A nanobody against telomeric repeat-binding factor 2-interacting protein 1

A glutamate juts from a helix of the target, its charge set among small and medium hydrophobic side chains. The target is telomeric repeat-binding factor 2-interacting protein 1 from Anoplura, possibly just one domain of it, and the binder is a 113-residue nanobody. Every structure and binding outcome here is a computed estimate, and none has been measured.

Target sequence: MNSNQNIKSKREEEKEISKGYTLEEDVAIVNYITDKKRYLHASGIQVWKNAEKIKICPGRSYLSMKERYRKTILKNIKSYKIDKNLICKILEFQRATQAGKRIIRLKELQS

Starting nanobody: DVQLQASGGGSVQAGGSLRLSCVASQNNISDYVLGWYRQVPGSQRERVALIVNDVTYYAGSVEGRFTISRDNAKNSIYLQMNNLKPEDSAVYYCRALRGRIYWGQGTQVTVSS

Folding the sequences together gives this model.
């Protein structure tokens, strides 16, 4: 029984790595981005390369985690039950970043 | 590396309570994604509860009955299980995630009707 359990657990772990993002991985990303106000840098690359280097989600690339955050985690940020004031700050920064990118592009086109 | 030691399992009647403990070998578990999982023979291991910092998450089947907590001074995490049901019978495992995934050995919980 114990040896069969160990073999099965190892194979289940291997299958988990090949599948989509888990709650554990999403929560790891949320914790990482909220720590040290890293959400202020989440539109860039370096914060995600550091996430990959320290393996907050073992087996995930920096680009995969950035896309998971942008496309899925932010859309569902309230479901992660973190501090409401922090959620508001993250969403305000996300809106300000998108507004700033739009203004910069308009200036580039008109100059 | 982290070594995890789970304890606190046992046999109880339905409606009873148990408290599981998991002690980590490393003194600072505050940055880990920590959790409790359970497995019955022939099934996949399923997530029961997670804690990271002070934020907790529960499987729907245990929400309101189970409470995950931690004590950073004792380098430990806990699972308080109240109003236990026969379907809660399983081997329970603690797990820590940071850099790598670390599993404790299981502790058996048996709930008789």
């Amino acid at each position: 029984m114990n040896s069969n359990q160990n073999i099965k657990s190892k194979r289940e772990e291997e299958k988990e790595i090949s599948k989509g993002y888990t709650l554990e991985e999403d929560v790891a990303i949320v914790n990482y981005i909220t720590d040290k106000k890293r959400y202020l840098h989440a539109s860039g690359i370096q914060v995600w390369k550091n996430a990959e280097k320290i393996k907050i989600c073992p087996g995930r690339s920096y680009l995969s985690m950035k896309e998971r955050y942008r496309k899925t985690i932010l859309k569902n940020i309230k479901s992660y039950k973190i501090d409401k004031n922090l959620i508001c700050k993250i969403l305000e920064f996300q809106r300000a970043t998108q507004a700033g990118k739009r203004i910069i592009r308009l200036k580039e086109l008109q100059s | 590396d982290v070594q995890l030691q789970a304890s606190g399992g046992g046999s109880v009647q339905a409606g009873g309570s148990l408290r599981l403990s998991c002690v980590a070998s490393q003194n600072n578990i505050s940055d880990y994604v920590l959790g409790w999982y359970r497995q019955v023979p022939g099934s996949q291991r399923e997530r029961v509860a997670l804690i990271v910092n002070d934020v907790t998450y529960y499987a729907g089947s245990v929400e309101g009955r189970f409470t995950i907590s931690r004590d950073n001074a004792k380098n430990s995490i806990y699972l308080q299980m109240n109003n236990l049901k026969p379907e809660d019978s399983a081997v329970y495992y603690c797990r820590a995630l940071r850099g790598r995934i670390y599993w404790g050995q299981g502790t058996q919980v048996t709930v008789s009707s």

Numbering runs sequentially along each chain and follows no antibody scheme. The glutamate is target Glu24, which shares its helix with Leu23, Val27, Ala28 and Asn31. Target Tyr80 and Lys81 lie in a loop on one side, and Lys55 and Pro58 in another. At the start, binder Tyr37, Arg47 and Arg95 surround Glu24, CDR2 spans the helix and the Tyr80 loop, and CDR3 reaches the Pro58 loop. Each candidate makes a few changes to the incumbent, the best design so far.

1. The first candidate is Y57F/L97G/R100A. Binder Tyr57, in CDR2, rests on target Val27 and Tyr80 and hydrogen-bonds to the Tyr80 backbone. In CDR3, Leu97 lies against target Pro58 and Arg100 grazes it. Predicted affinity is much lower, and the starting design stays. No reliable binding geometry emerges. Losing a hydroxyl and both side chains near Pro58 may weaken two edges at once, but the effects cannot be separated.

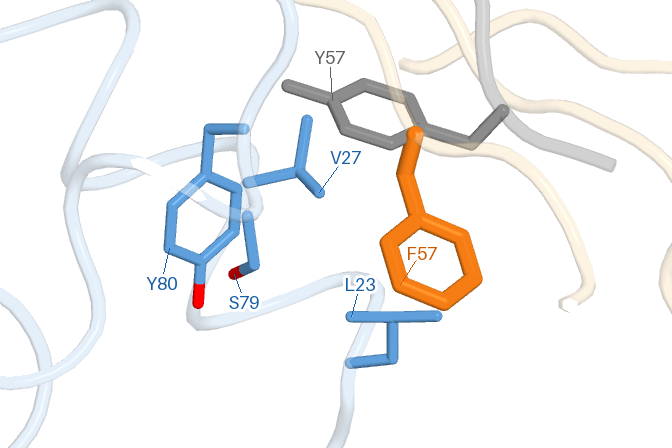
Y57F beside target Leu23, Val27, Ser79 and Tyr80, with the old side chain gray, the new one orange and the target's residues blue. Throughout, dashed lines are the polar contacts of just the one model drawn; a bond that most other predictions lack is treated as absent in the text.

2. V52L/D54S/T56I lies wholly in CDR2. Binder Val52 contacts target Val27 and Asn31, Asp54 has no lasting partner, and Thr56 brushes target Lys81. Predicted affinity is much higher, and this becomes the incumbent. The nanobody settles differently: Leu52 also reaches target Ala28, Ser54 skims Lys81 and Ile82, and Ile56 leans on Lys81 while pairing its backbone with those of Tyr80 and Lys81. Fuller hydrophobic contact and main-chain pairing probably help, though no single change can take the credit.

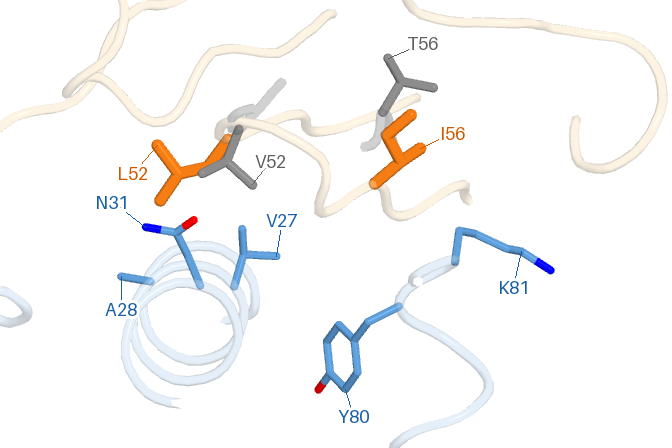
V52L and T56I with target Val27, Ala28, Asn31, Tyr80 and Lys81.

3. In Y57N/Y58V/R95T, binder Tyr57 starts against target Leu23, Ser79 and Tyr80, Tyr58 against Lys81, and Arg95 of CDR3 in a salt bridge with Glu24. The candidate is dropped, with far lower predicted affinity. Its placement on the target is uncertain. Threonine cannot supply arginine's charge, and the smaller replacements for the tyrosines presumably leave surface uncovered.

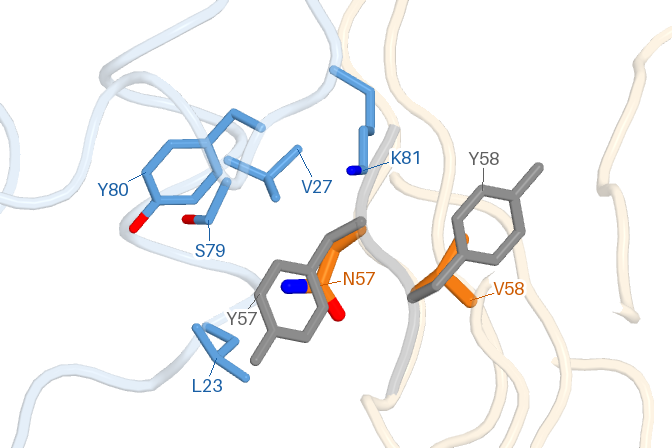
Y57N and Y58V laid onto the earlier pose, with target Leu23, Val27, Ser79, Tyr80 and Lys81.

4. L50F/Y57T alters binder Leu50, which sits on target Leu23 and Glu24, and Tyr57, which shares Leu23 and extends to Ser79 and Tyr80. Predicted affinity is again much lower, so neither change is kept. With no trustworthy complex to inspect, I can only suggest that phenylalanine crowds the helix or that threonine is too short and polar for the neighboring patch.

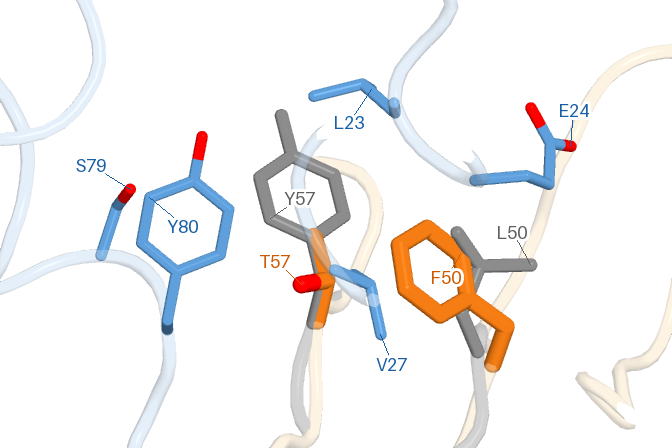
L50F and Y57T laid onto the earlier pose, with target Leu23, Glu24, Val27, Ser79 and Tyr80.

5. Next comes L52G/N53I/V55I. Binder Leu52 covers target Val27, Ala28 and Asn31, Asn53 hydrogen-bonds to Asn31, and Val55 nestles among Val27, Val30, Asn31 and Ile82. Predicted affinity is about the same, and the incumbent holds. In a shifted pose, Gly52 hardly meets the target, but Ile53 bonds to Asn31 through its backbone and touches target Asp35, Ile55 adds Tyr80, and binder Ser54 bonds to target Thr34. These gains may offset the missing leucine.

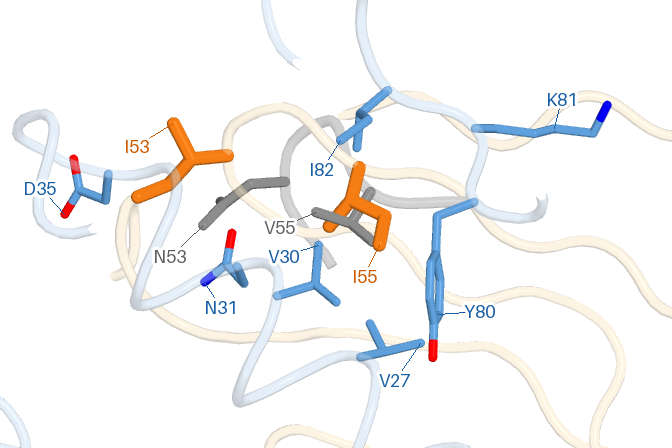
V55I and N53I with target Val27, Val30, Asn31, Asp35, Tyr80 and Ile82.

6. D31T/Y57L/L97V touches all three CDRs. Binder Asp31 makes no regular contact, Tyr57 lies on target Leu23, Ser79 and Tyr80, and Leu97 now abuts Glu24. This candidate has higher predicted affinity and takes over. Leu57 contacts target Leu23, Val27 and Tyr80, Val97 stays by Glu24, and Thr31 remains unengaged. Leucine's branched shape may suit this hydrophobic patch, although it is not tested alone. The gain comes despite several losses, including binder Arg47's salt bridge to Glu24 and binder Ile56's backbone bond to Tyr80.

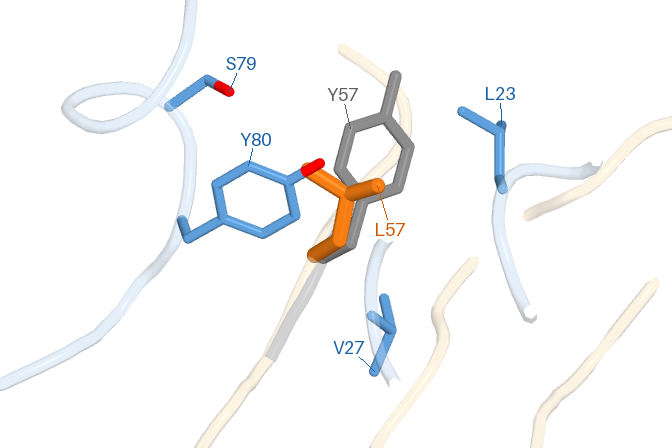
Y57L with target Leu23, Val27, Ser79 and Tyr80.

7. With S54D/Y58G/G99S, the residues replaced are binder Ser54, at the fringe of target Lys81 and Ile82, Tyr58, against Lys81, and Gly99, just within reach of target Pro58. Predicted affinity is far lower, and the changes are discarded. Asp54 and Ser99 remain peripheral, but Gly58 loses contact, the pose moves, and the salt bridge from binder framework Glu63 to Lys81 disappears. The tyrosine may help hold that flexible lysine in place.

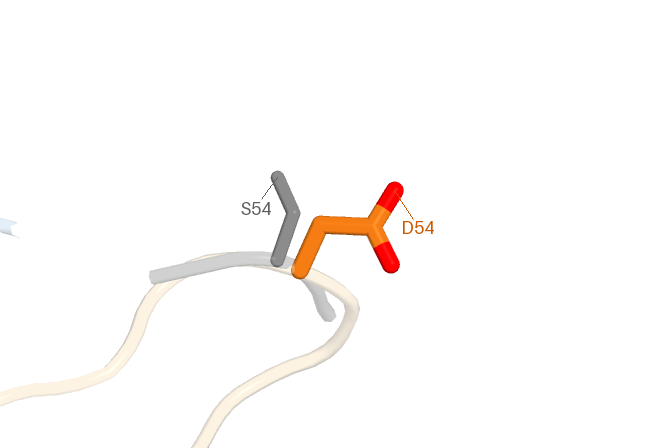
S54D, with the old binder laid onto the new pose and no target residue close enough to be drawn.

8. L52I/L57G/V97A acts on binder Leu52, over target Ala28 and Asn31, Leu57, over Leu23, Val27 and Tyr80, and Val97, beside Glu24. The incumbent stays, as predicted affinity is much lower. The model finds no convincing way to seat this candidate. Glycine would leave a gap between the target's helix and loop, which seems the likeliest cost, though the other changes may contribute.

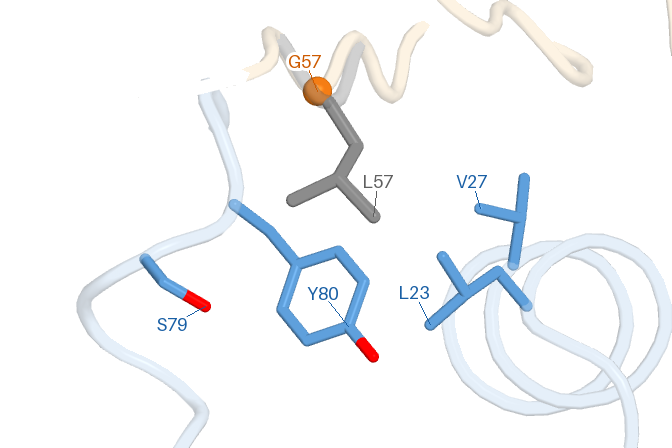
L57G laid onto the earlier pose, with target Leu23, Val27, Ser79 and Tyr80.

9. L52Q/R95E/V97Q replaces binder Leu52, on target Ala28 and Asn31, along with Arg95 and Val97, respectively ion-paired with and resting against Glu24. Predicted affinity is far lower, and nothing carries forward. No dependable complex results. Turning Arg95 into an acid would put like charges together at Glu24, a plausible cause, though two hydrophobic residues also become polar.

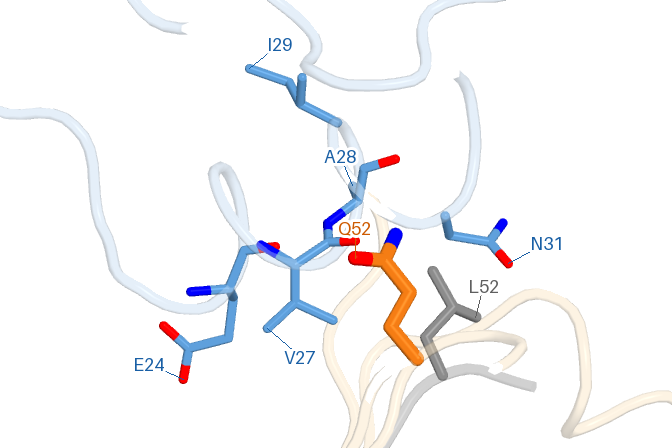
L52Q laid onto the earlier pose, with target Glu24, Val27, Ala28, Ile29 and Asn31.

10. In V33H/V55A/G99W, binder Val33 of CDR1 starts on target Glu24 and Val27, Val55 among Val27, Val30, Asn31, Tyr80 and Ile82, and Gly99 at the edge of Pro58. Much lower predicted affinity rules the candidate out. Its binding mode is unresolved. Alanine probably underfills the hollow that valine occupies, while histidine and tryptophan may add bulk where there is little room.

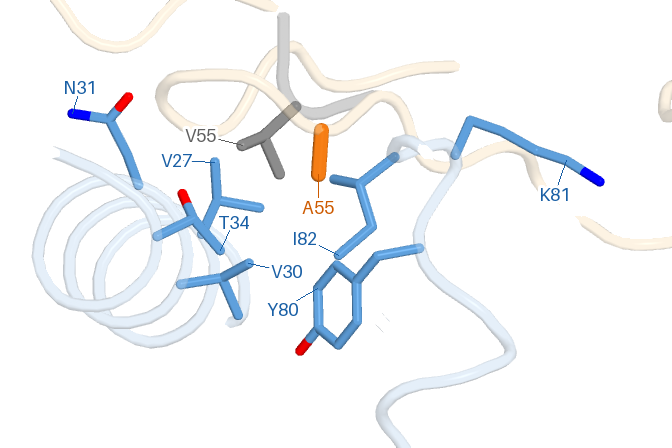
V55A laid onto the earlier pose, with target Val27, Val30, Asn31, Thr34, Tyr80, Lys81 and Ile82.

11. S54L/I56A/V97T changes binder Ser54, loosely near target Lys81 and Ile82, Ile56, which holds Lys81 by both backbone and side chain, and Val97, next to Glu24. Predicted affinity is much lower, leaving the incumbent in place. Leu54 gains nothing, Ala56 keeps the backbone bond but loses the packing, and Thr97 lets go of Glu24. The main-chain bond apparently cannot make up for lost nonpolar contact.

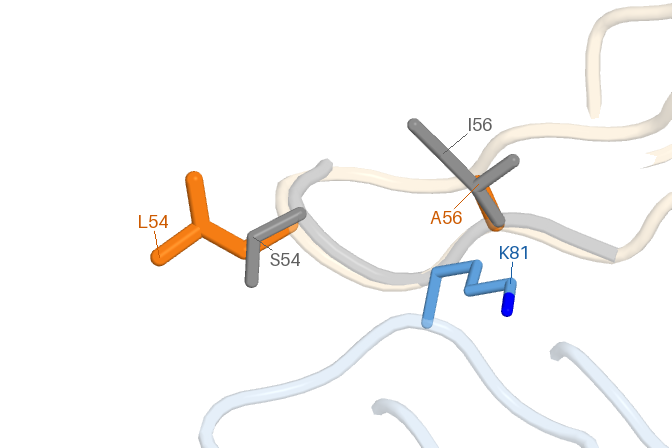
I56A and S54L with target Lys81.

12. N28I/L34M concerns two binder CDR1 residues, Asn28 and Leu34, neither in consistent contact with the target. Predicted affinity is higher, and both changes join the incumbent. The new side chains do not engage the target either, but binder Val33 regains target Ala28, and binder Arg98 now hydrogen-bonds to the backbone of target Ile54 and Lys55. The effect looks indirect, perhaps through how the binder's loops are supported.

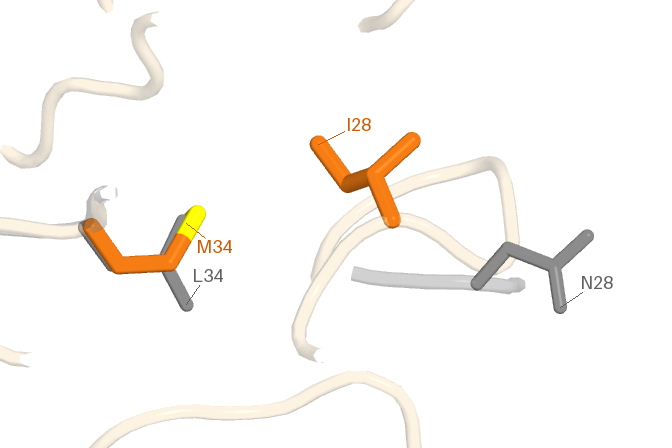
N28I and L34M, with no target residue close enough to be drawn.

13. R98G/I101V follows in CDR3. Binder Arg98 makes those backbone bonds and lies along target Pro58, whereas Ile101 stays off the interface. Predicted affinity is essentially unchanged, so the incumbent is retained. Gly98 only grazes Pro58, and Val101 finds no partner. The arginine's bonds thus seem dispensable, perhaps because water replaces them easily, and may not explain the preceding gain.

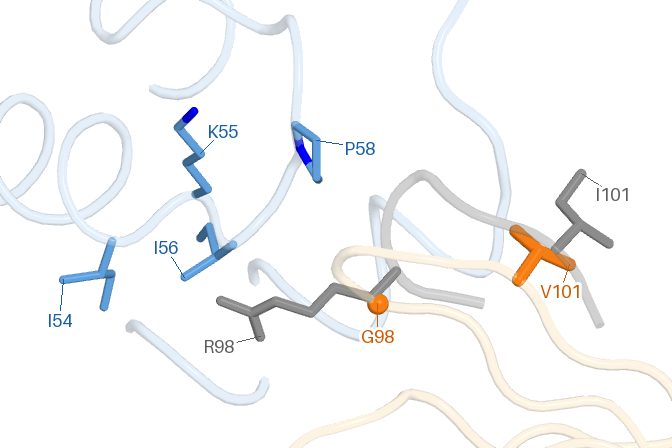
R98G and I101V with target Ile54, Lys55, Ile56 and Pro58.

14. For I56Y/Y58D/V97I, binder Ile56 and Tyr58 both begin against target Lys81, and Val97 against Glu24. The candidate is set aside with lower predicted affinity. Tyr56 and Ile97 preserve their predecessors' contacts, but Asp58 scarcely reaches Lys81, binder Glu63 loses its salt bridge, and binder Val55 leaves target Val27. As in candidate 7, replacing Tyr58 coincides with losing that bridge, suggesting that a ring along the lysine's hydrocarbon stem serves better than another nearby acid.

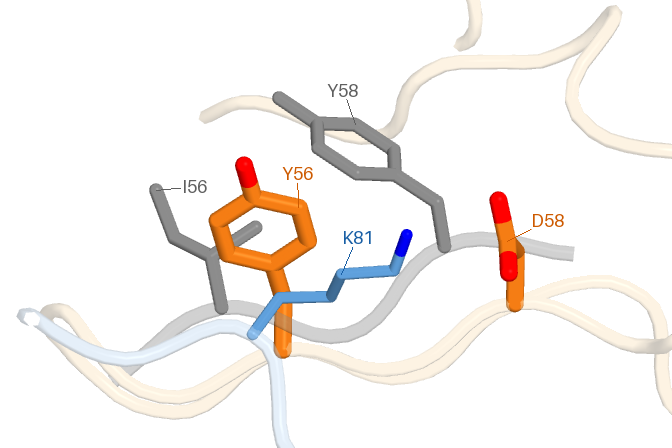
I56Y and Y58D with target Lys81.

15. L50E/N53Q/R98I involves binder Leu50, on target Leu23, Glu24 and Val27, Asn53, bonded to Asn31, and Arg98, on the Pro58 loop. Predicted affinity is far lower, and the incumbent stands. The complex cannot be modelled with any assurance. Since positions 53 and 98 have tolerated other replacements, suspicion falls on Glu50, which would bury an acid beside target Glu24.

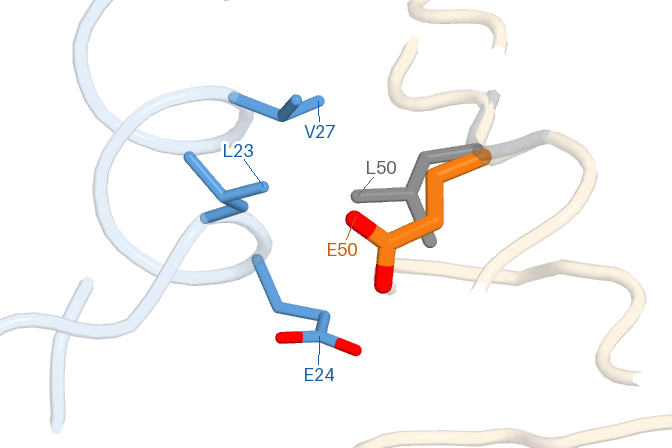
L50E laid onto the earlier pose, with target Leu23, Glu24 and Val27.

16. L50Q/I56V replaces the same binder Leu50 on the target helix, together with Ile56 against target Lys81. This pair gives much lower predicted affinity and is not adopted. Again no clear pose emerges. Glutamine is neutral, so charge repulsion cannot be the whole story at position 50. Leucine's shape and hydrophobicity probably matter, though shortening Ile56 may cost something too.

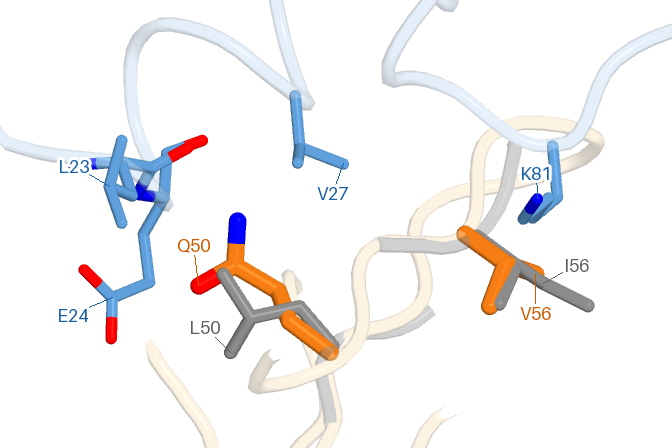
L50Q and I56V laid onto the earlier pose, with target Leu23, Glu24, Val27 and Lys81.

The best design overall is candidate 12, which carries N28I/D31T/L34M/V52L/D54S/T56I/Y57L/L97V. Its predicted affinity is much higher than the starting design's, and its interface is modelled with confidence.

Final nanobody: DVQLQASGGGSVQAGGSLRLSCVASQNIISTYVMGWYRQVPGSQRERVALILNSVILYAGSVEGRFTISRDNAKNSIYLQMNNLKPEDSAVYYCRAVRGRIYWGQGTQVTVSS

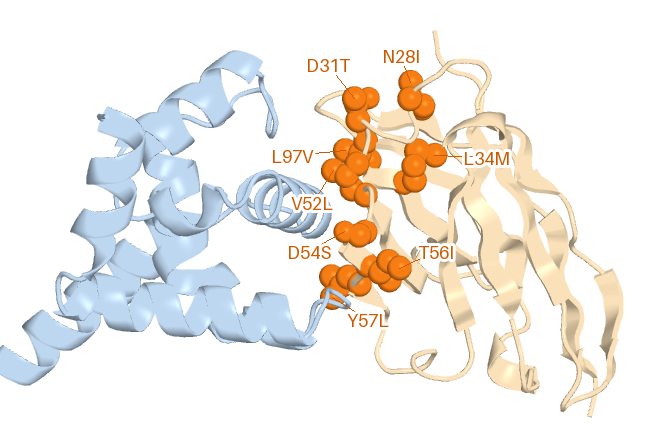
The whole final complex, with the target pale blue, the binder pale orange and the side chains that differ from the start as orange spheres.

The predictions favor a binder that covers the target's Leu23, Val27 and Ala28 face with medium aliphatic side chains: leucines at binder positions 50, 52 and 57, and valines at 33 and 55. Target Glu24 is best met by binder Arg95 and a hydrogen bond from Tyr37, with Val97 alongside. At target Lys81, the favored arrangement combines backbone pairing and packing from binder Ile56, the ring of Tyr58 and the charge of Glu63. Binder Asn53 suits target Asn31, but that position and Arg98 appear more forgiving. Because changes come in groups, these preferences are inferences. The predictions argue against acids facing Glu24, polar or aromatic replacements for Leu50, and stripping bulk from binder positions 55 to 58.